Target, ribose 5-phosphate isomerase B: MQIAIASDHAGFELKEILKKAFENVEWLDLGTHSADSVDYPAFGFAMGQAITDGRVQKGVVICGSGIGISIAVNRFPAARAALCTNATMARLSRQHNDANVLALGSRIIGIEVARECVSAFLDTPFDGSRHQRRIDMLSAAS

Starting binder, a nanobody: DVQLQESGGGLVQAGGSLRLSCAASGSTSRILVMGWWRQAPGKEREFVARIAKDGDTLLADSVKGRFTISIDSAENTLALQMNRLKPEDTAVYYCFAVTSRFYWGQGTQVTVSS

The predicted pose of the binder on its target:
Amino acid sequence: MQIAIASDHAGFELKEILKKAFENVEWLDLGTHSADSVDYPAFGFAMGQAITDGRVQKGVVICGSGIGISIAVNRFPAARAALCTNATMARLSRQHNDANVLALGSRIIGIEVARECVSAFLDTPFDGSRHQRRIDMLSAAS
Amino acid sequence: DVQLQESGGGLVQAGGSLRLSCAASGSTSRILVMGWWRQAPGKEREFVARIAKDGDTLLADSVKGRFTISIDSAENTLALQMNRLKPEDTAVYYCFAVTSRFYWGQGTQVTVSS
Repeated sequence: MQIAIASDHAGFELKEILKKAFENVEWLDLGTHSADSVDYPAFGFAMGQAITDGRVQKGVVICGSGIGISIAVNRFPAARAALCTNATMARLSRQHNDANVLALGSRIIGIEVARECVSAFLDTPFDGSRHQRRIDMLSAAS
Repeated sequence: DVQLQESGGGLVQAGGSLRLSCAASGSTSRILVMGWWRQAPGKEREFVARIAKDGDTLLADSVKGRFTISIDSAENTLALQMNRLKPEDTAVYYCFAVTSRFYWGQGTQVTVSS
């Protein structure tokens, strides 16, 4: 299944590194495609839309801190972006929160931590039933 | 929860037409979009088309001009009209729906013979 990936200019290099580190993943690269300055909301919105459209079921977004792009993704009721700074957060975001978008800060975490976050995010299933009510409440707030 | 049931698959000659249907039941008021994916033998699943609640449609480039997606919101029934079918359109077609979660149907086989 395809996994979407997107970044602003600050996340561009990390995005390209992660695509290479996870060659067996079929990536849908939503941009940016260069290090030239761009506005992060556009790429967060592109991710939220791709999830909403059913083109992908999971994604990875990257900006400088991870915060702004995660806010942009979370404007979409079908999307649940989790900003993670370590693999434990990435695993728990999947297990407990059914996060479908991993948000990373390229200026906050190093490459090895980023690889671990992506691995944990992609390999961890949602833990199910007892958390589903909370997920439904988040979607209804929109 | 949303349950999806596809119908309308079958065997058709190249150049022919086929209409797929997908009935949605359960918690359907929260559906944001409905659509179709397909999986050809030996290939990964690929997006075909979706329609949003407001009627906005999105089709994959490979099917634009040949396929039309529509929905009867009163019946929560999705349709895919497939015209000028080609052998490469041969696949299992999966209905999907998006709420806060992603739901699949079980699939319906479409076979386009030369």

The site centred on the target's Thr52 and Asp53, in a helix, and the following loop residues Gly54, Arg55 and Gln57. Met1 lay on one flank, and Arg80 and helical Gln132 on the other. The nanobody, numbered sequentially, covered it with three CDRs and part of its framework. All structures and binding outcomes here were computed, and none was measured.

## Mutant 1: F102W

Under F102W, predicted affinity fell sharply. The binder's CDR3 Phe102 had rested against target Gly54 and Gln57. The mutant could not be placed reliably, perhaps because the larger indole did not fit there.

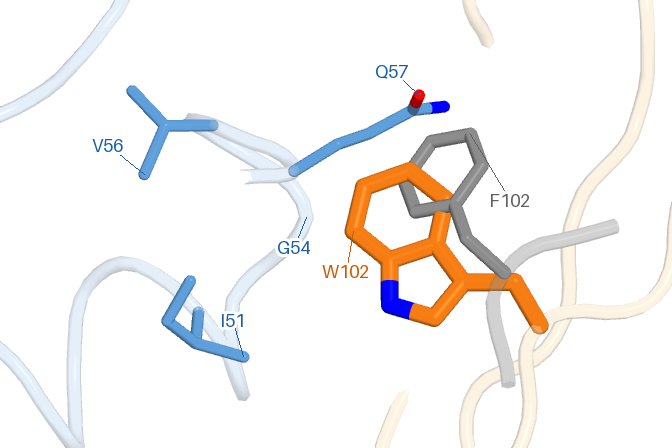
F102W beside target Ile51, Gly54, Val56 and Gln57, with the old side chain gray, the new one orange and target residues blue. The close-ups each come from a single predicted structure, whose polar contacts are dashed; the description keeps to bonds found in a majority of the models.

## Mutant 2: S100A

With S100A, affinity for the target was expected to decrease. Binder position 100 kept its backbone hydrogen bond to target Arg80, but binder Val33 lost contact with target Thr52. Removing the hydroxyl may have shifted the fit slightly.

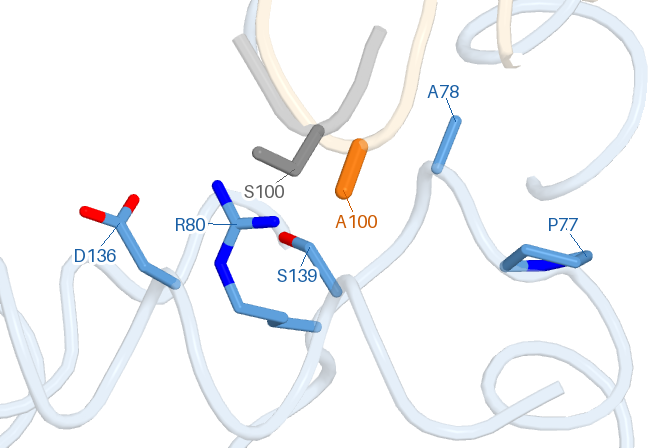
S100A near target Pro77, Arg80 and Ser139.

## Mutant 3: F102T

Relative to the current lead, F102T made the modelled interaction much weaker. No dependable pose emerged. A short, polar threonine probably could not replace the ring's packing on target Gly54 and Gln57, so both a larger and a much smaller residue had fared badly.

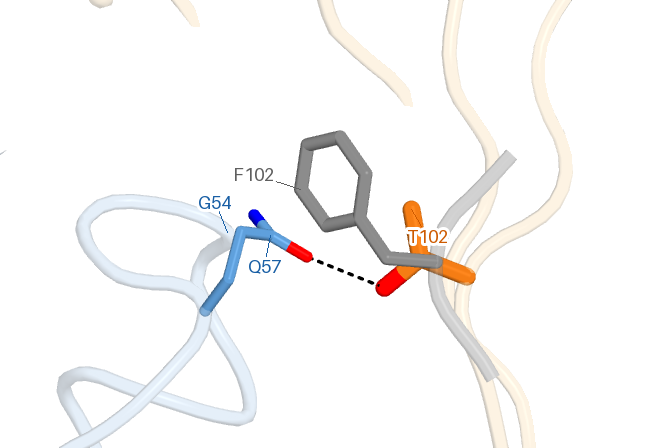
F102T beside target Gly54 and Gln57.

## Mutant 4: L58V and F96D

The L58V and F96D mutant was predicted to bind far worse. Binder Leu58 had only grazed target Asp53 and Arg55, while Phe96 had packed against target Asp53 and Gly54. A new carboxylate beside Asp53 could have been repulsive, but the pose was uncertain and neither replacement was tested alone.

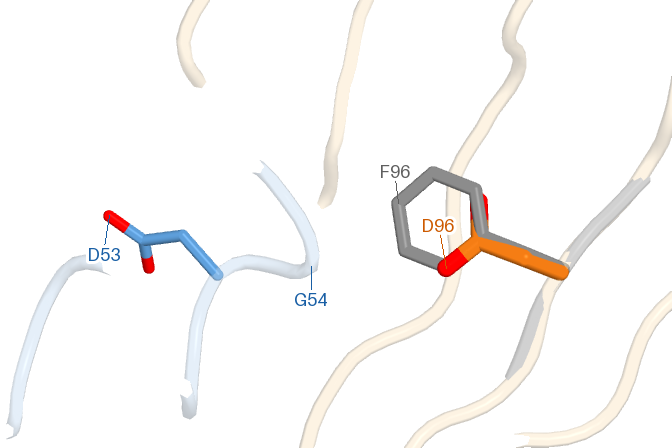
F96D, laid onto the earlier pose, beside target Asp53 and Gly54.

## Mutant 5: V33F

The model estimated that V33F greatly diminished binding. The binder's compact CDR1 Val33 had sat against target Thr52 and Asp53. With phenylalanine there, no convincing complex formed, suggesting too little room for a ring.

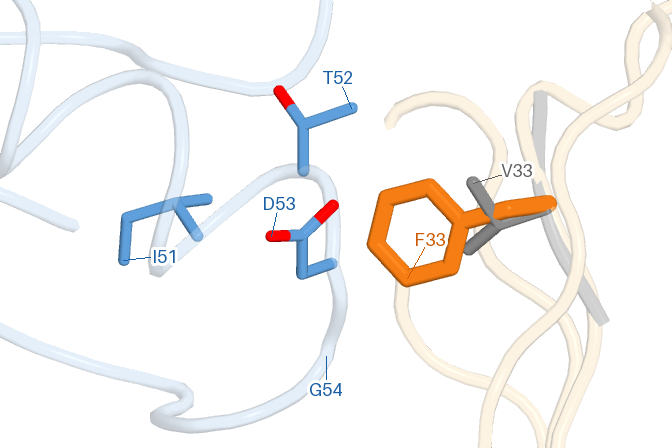
V33F, laid onto the earlier pose, near target Thr52 and Asp53.

## Mutant 6: L32F

The effect of L32F was a large drop in predicted engagement. Binder Leu32 had leaned on target Thr52, and the mutant had no reliable placement. A rigid ring may have suited this spot less than an aliphatic chain.

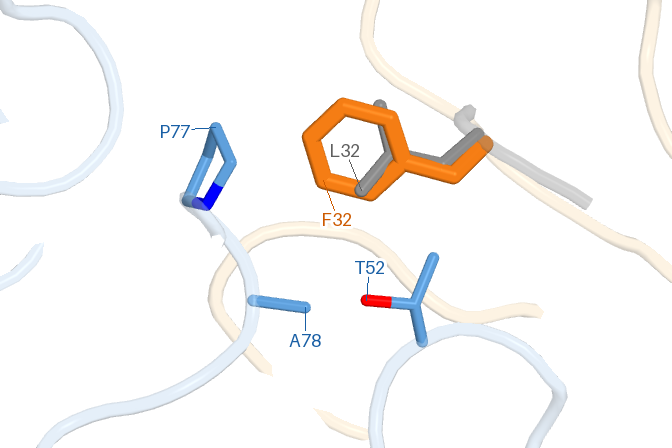
L32F near target Thr52, Pro77 and Ala78.

## Mutant 7: F96W and R101G

Under F96W and R101G, computed affinity moved far downward. Binder Phe96 had covered target Asp53 and Gly54, and Arg101 had touched target Gln132. The new pose was unresolved. Crowding by tryptophan or a loosening of CDR3 by glycine could each have been responsible.

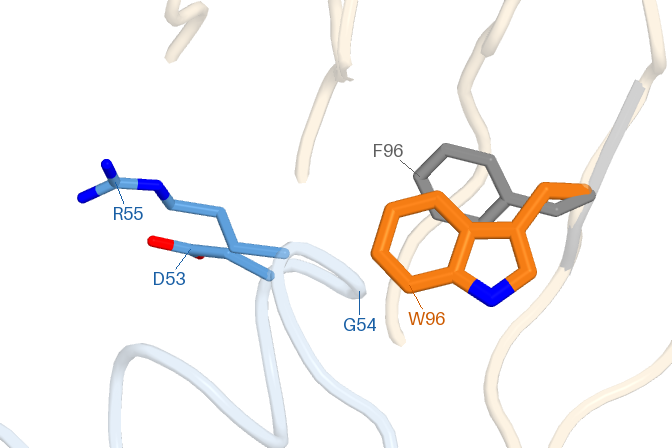
F96W, laid onto the earlier pose, beside target Asp53, Gly54 and Arg55.

## Mutant 8: L32R and S100T

With L32R and S100T, affinity was expected to increase, and this mutant became the current lead. Binder residue 32 moved its contact from target Thr52 to Pro77. Binder Thr100 kept the backbone bond to target Arg80, packed against target Pro77 and Ser139, and hydrogen-bonded to Ser139. This wider footprint apparently outweighed binder Phe96's lost contact with target Asp53, though neither replacement could be credited alone.

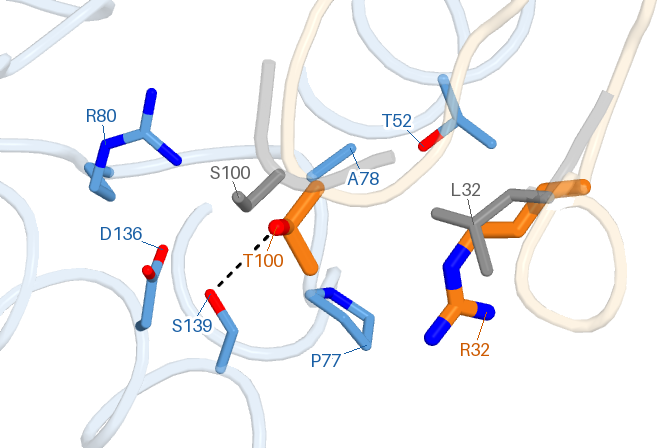
L32R and S100T near target Thr52, Pro77, Arg80 and Ser139.

## Mutant 9: V98H

Compared with the current lead, V98H made the predicted interaction much weaker. Binder Val98 had packed on target Thr52, whereas histidine touched both Ile51 and Thr52 and hydrogen-bonded to their backbone. Binder Trp37 and Leu58 also gained contacts, but Val33 lost target Asp53 and Thr100 lost target Pro77. The contacts did not explain so large a drop, although burying a bulkier, polar ring may have been costly.

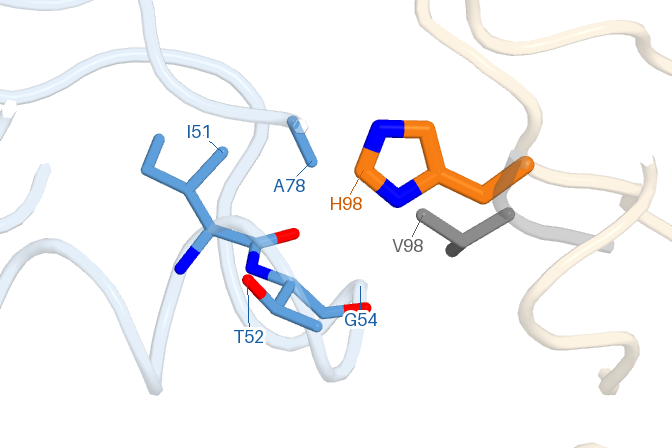
V98H near target Ile51, Thr52, Gly54 and Ala78.

## Mutant 10: V33T

The V33T mutant was predicted to bind better and became the current lead, retaining Arg32 and Thr100. Like valine, binder Thr33 packed against target Asp53, but it added a hydrogen bond to the backbone of target Thr52. The gain probably came from supplying a hydroxyl without the bulk that phenylalanine had brought.

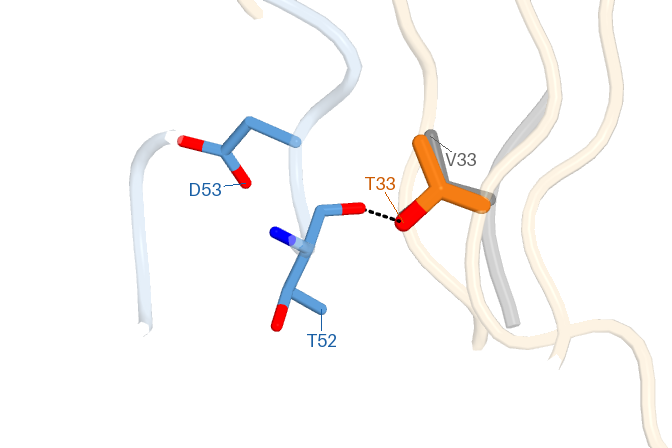
V33T beside target Thr52 and Asp53.

## Mutant 11: D56S

The model estimated that D56S left binding essentially unchanged, and it was not carried forward. Neither side chain at this binder CDR2 position made lasting contact with the target, which probably explained why the charge mattered so little.

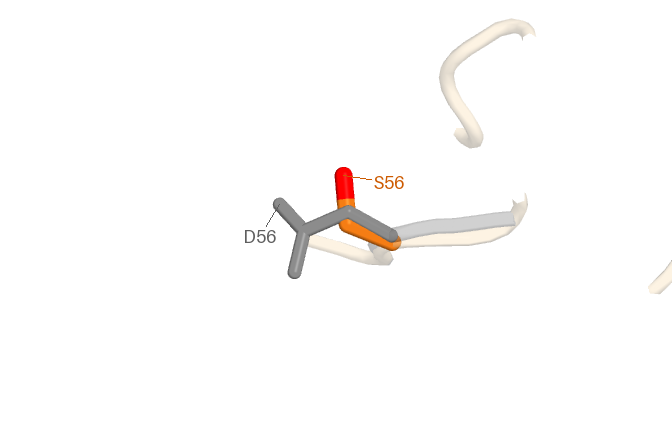
D56S, with no target residue close enough to be drawn.

## Mutant 12: R32K and R101I

Together, R32K and R101I reduced predicted engagement. Binder Lys32 kept the contact with target Pro77 and added Thr52. Binder Ile101, however, only brushed target Arg80 and Gln132, where arginine had packed on Gln132, and binder Trp37 lost its packing against target Arg55. Isoleucine's shorter reach was a plausible cause, but it was not isolated.

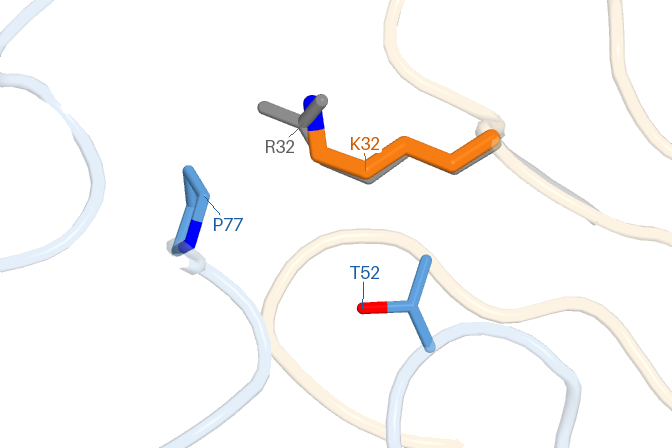
R32K near target Thr52 and Pro77.

## Mutant 13: R101Y and F102L

Under R101Y and F102L, modelled affinity declined. Binder Tyr101 hydrogen-bonded to target Gln132 and Asp136 and packed against both, as well as Ile135. Binder Leu102 kept target Gln57 but lost Gly54. Given the earlier results at position 102, losing phenylalanine may have outweighed the new contacts, leaving tyrosine's own value unknown.

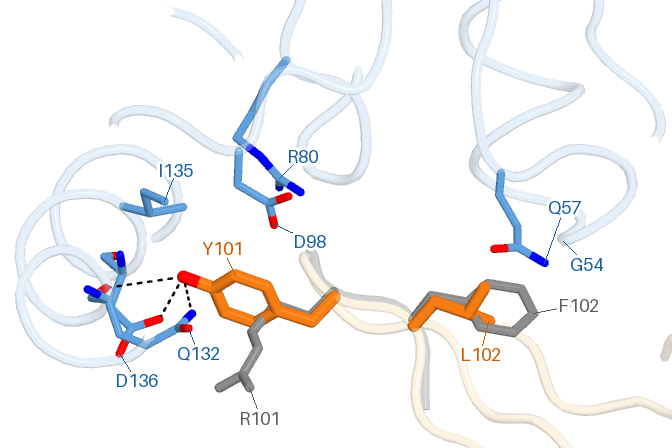
R101Y and F102L near target Gly54, Gln57, Gln132, Ile135 and Asp136.

## Mutant 14: T33Y and T100E

With T33Y and T100E, affinity was expected to fall steeply. The binder's threonines had hydrogen-bonded to target Thr52 and Ser139, respectively, and without them no trustworthy pose was found. Tyrosine may have crowded position 33, as suspected for phenylalanine, or glutamate may have been too long and charged for position 100.

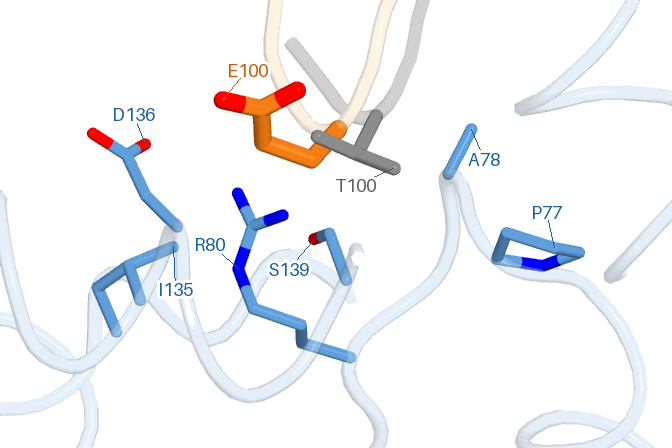
T100E near target Pro77, Arg80, Asp136 and Ser139.

## Mutant 15: R30G and T100S

Against the current lead, R30G and T100S made the predicted interaction neither appreciably stronger nor weaker, and they were not kept. Binder Gly30 lacked arginine's hydrogen bond to the backbone of target Ser139. Binder Ser100 kept only the backbone bond to target Arg80, giving up Pro77 and Ser139. Those lost contacts therefore seemed dispensable, hinting that Arg32 had mattered more in mutant 8.

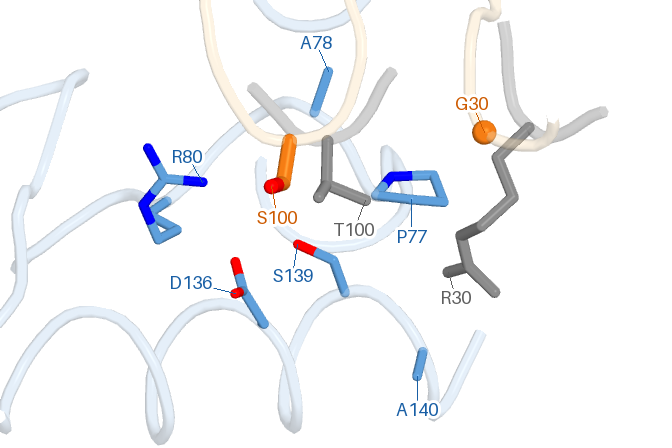
R30G and T100S near target Pro77, Arg80, Ser139 and Ala140.

## The resulting design

The best design was mutant 10, carrying L32R, V33T and S100T. It was predicted to bind far better than the starting nanobody, with moderate confidence in the modelled interface.

Final binder: DVQLQESGGGLVQAGGSLRLSCAASGSTSRIRTMGWWRQAPGKEREFVARIAKDGDTLLADSVKGRFTISIDSAENTLALQMNRLKPEDTAVYYCFAVTTRFYWGQGTQVTVSS

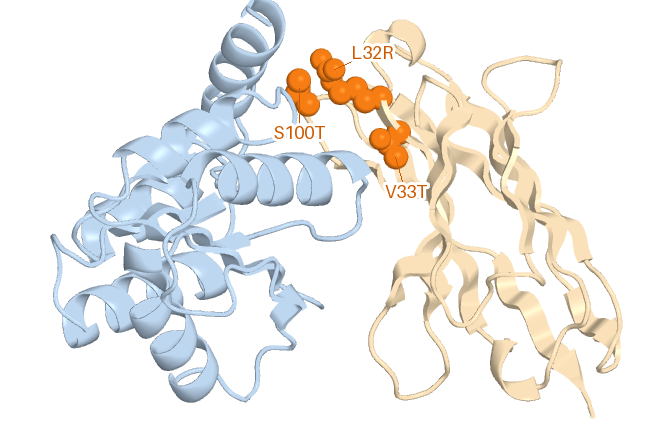
The final complex, with the target pale blue, the binder pale orange and the side chains that differ from the start as orange spheres.

## What the predictions favored

The interface rested on target residues Thr52 through Arg55. Around them, the predictions favored close-fitting side chains on the binder: threonine at 33 to bond with the Thr52 backbone, valine at 98 against Thr52, and phenylalanines at 96 and 102 over Gly54. Binder Trp37 and Phe47 packed on target Arg55, and binder Arg50 formed a salt bridge with target Asp53, though these three were never varied.

Toward the edge, the favored binder had arginine at 32 against target Pro77, threonine or serine at 100 with a backbone bond to target Arg80, and arginine at 101 against target Gln132. These preferences came largely from paired replacements and were less certain. Binder position 56, and apparently 30, tolerated change.

The predictions argued against aromatic rings at binder positions 32 and 33, histidine at 98, alanine at 100 and exchanging either phenylalanine. Acidic residues at 96 and 100 were also suspect, though neither was tested alone. Extra hydrogen bonds did not reliably raise predicted affinity, and the clearest benefit came from adding one with almost no change in side-chain shape.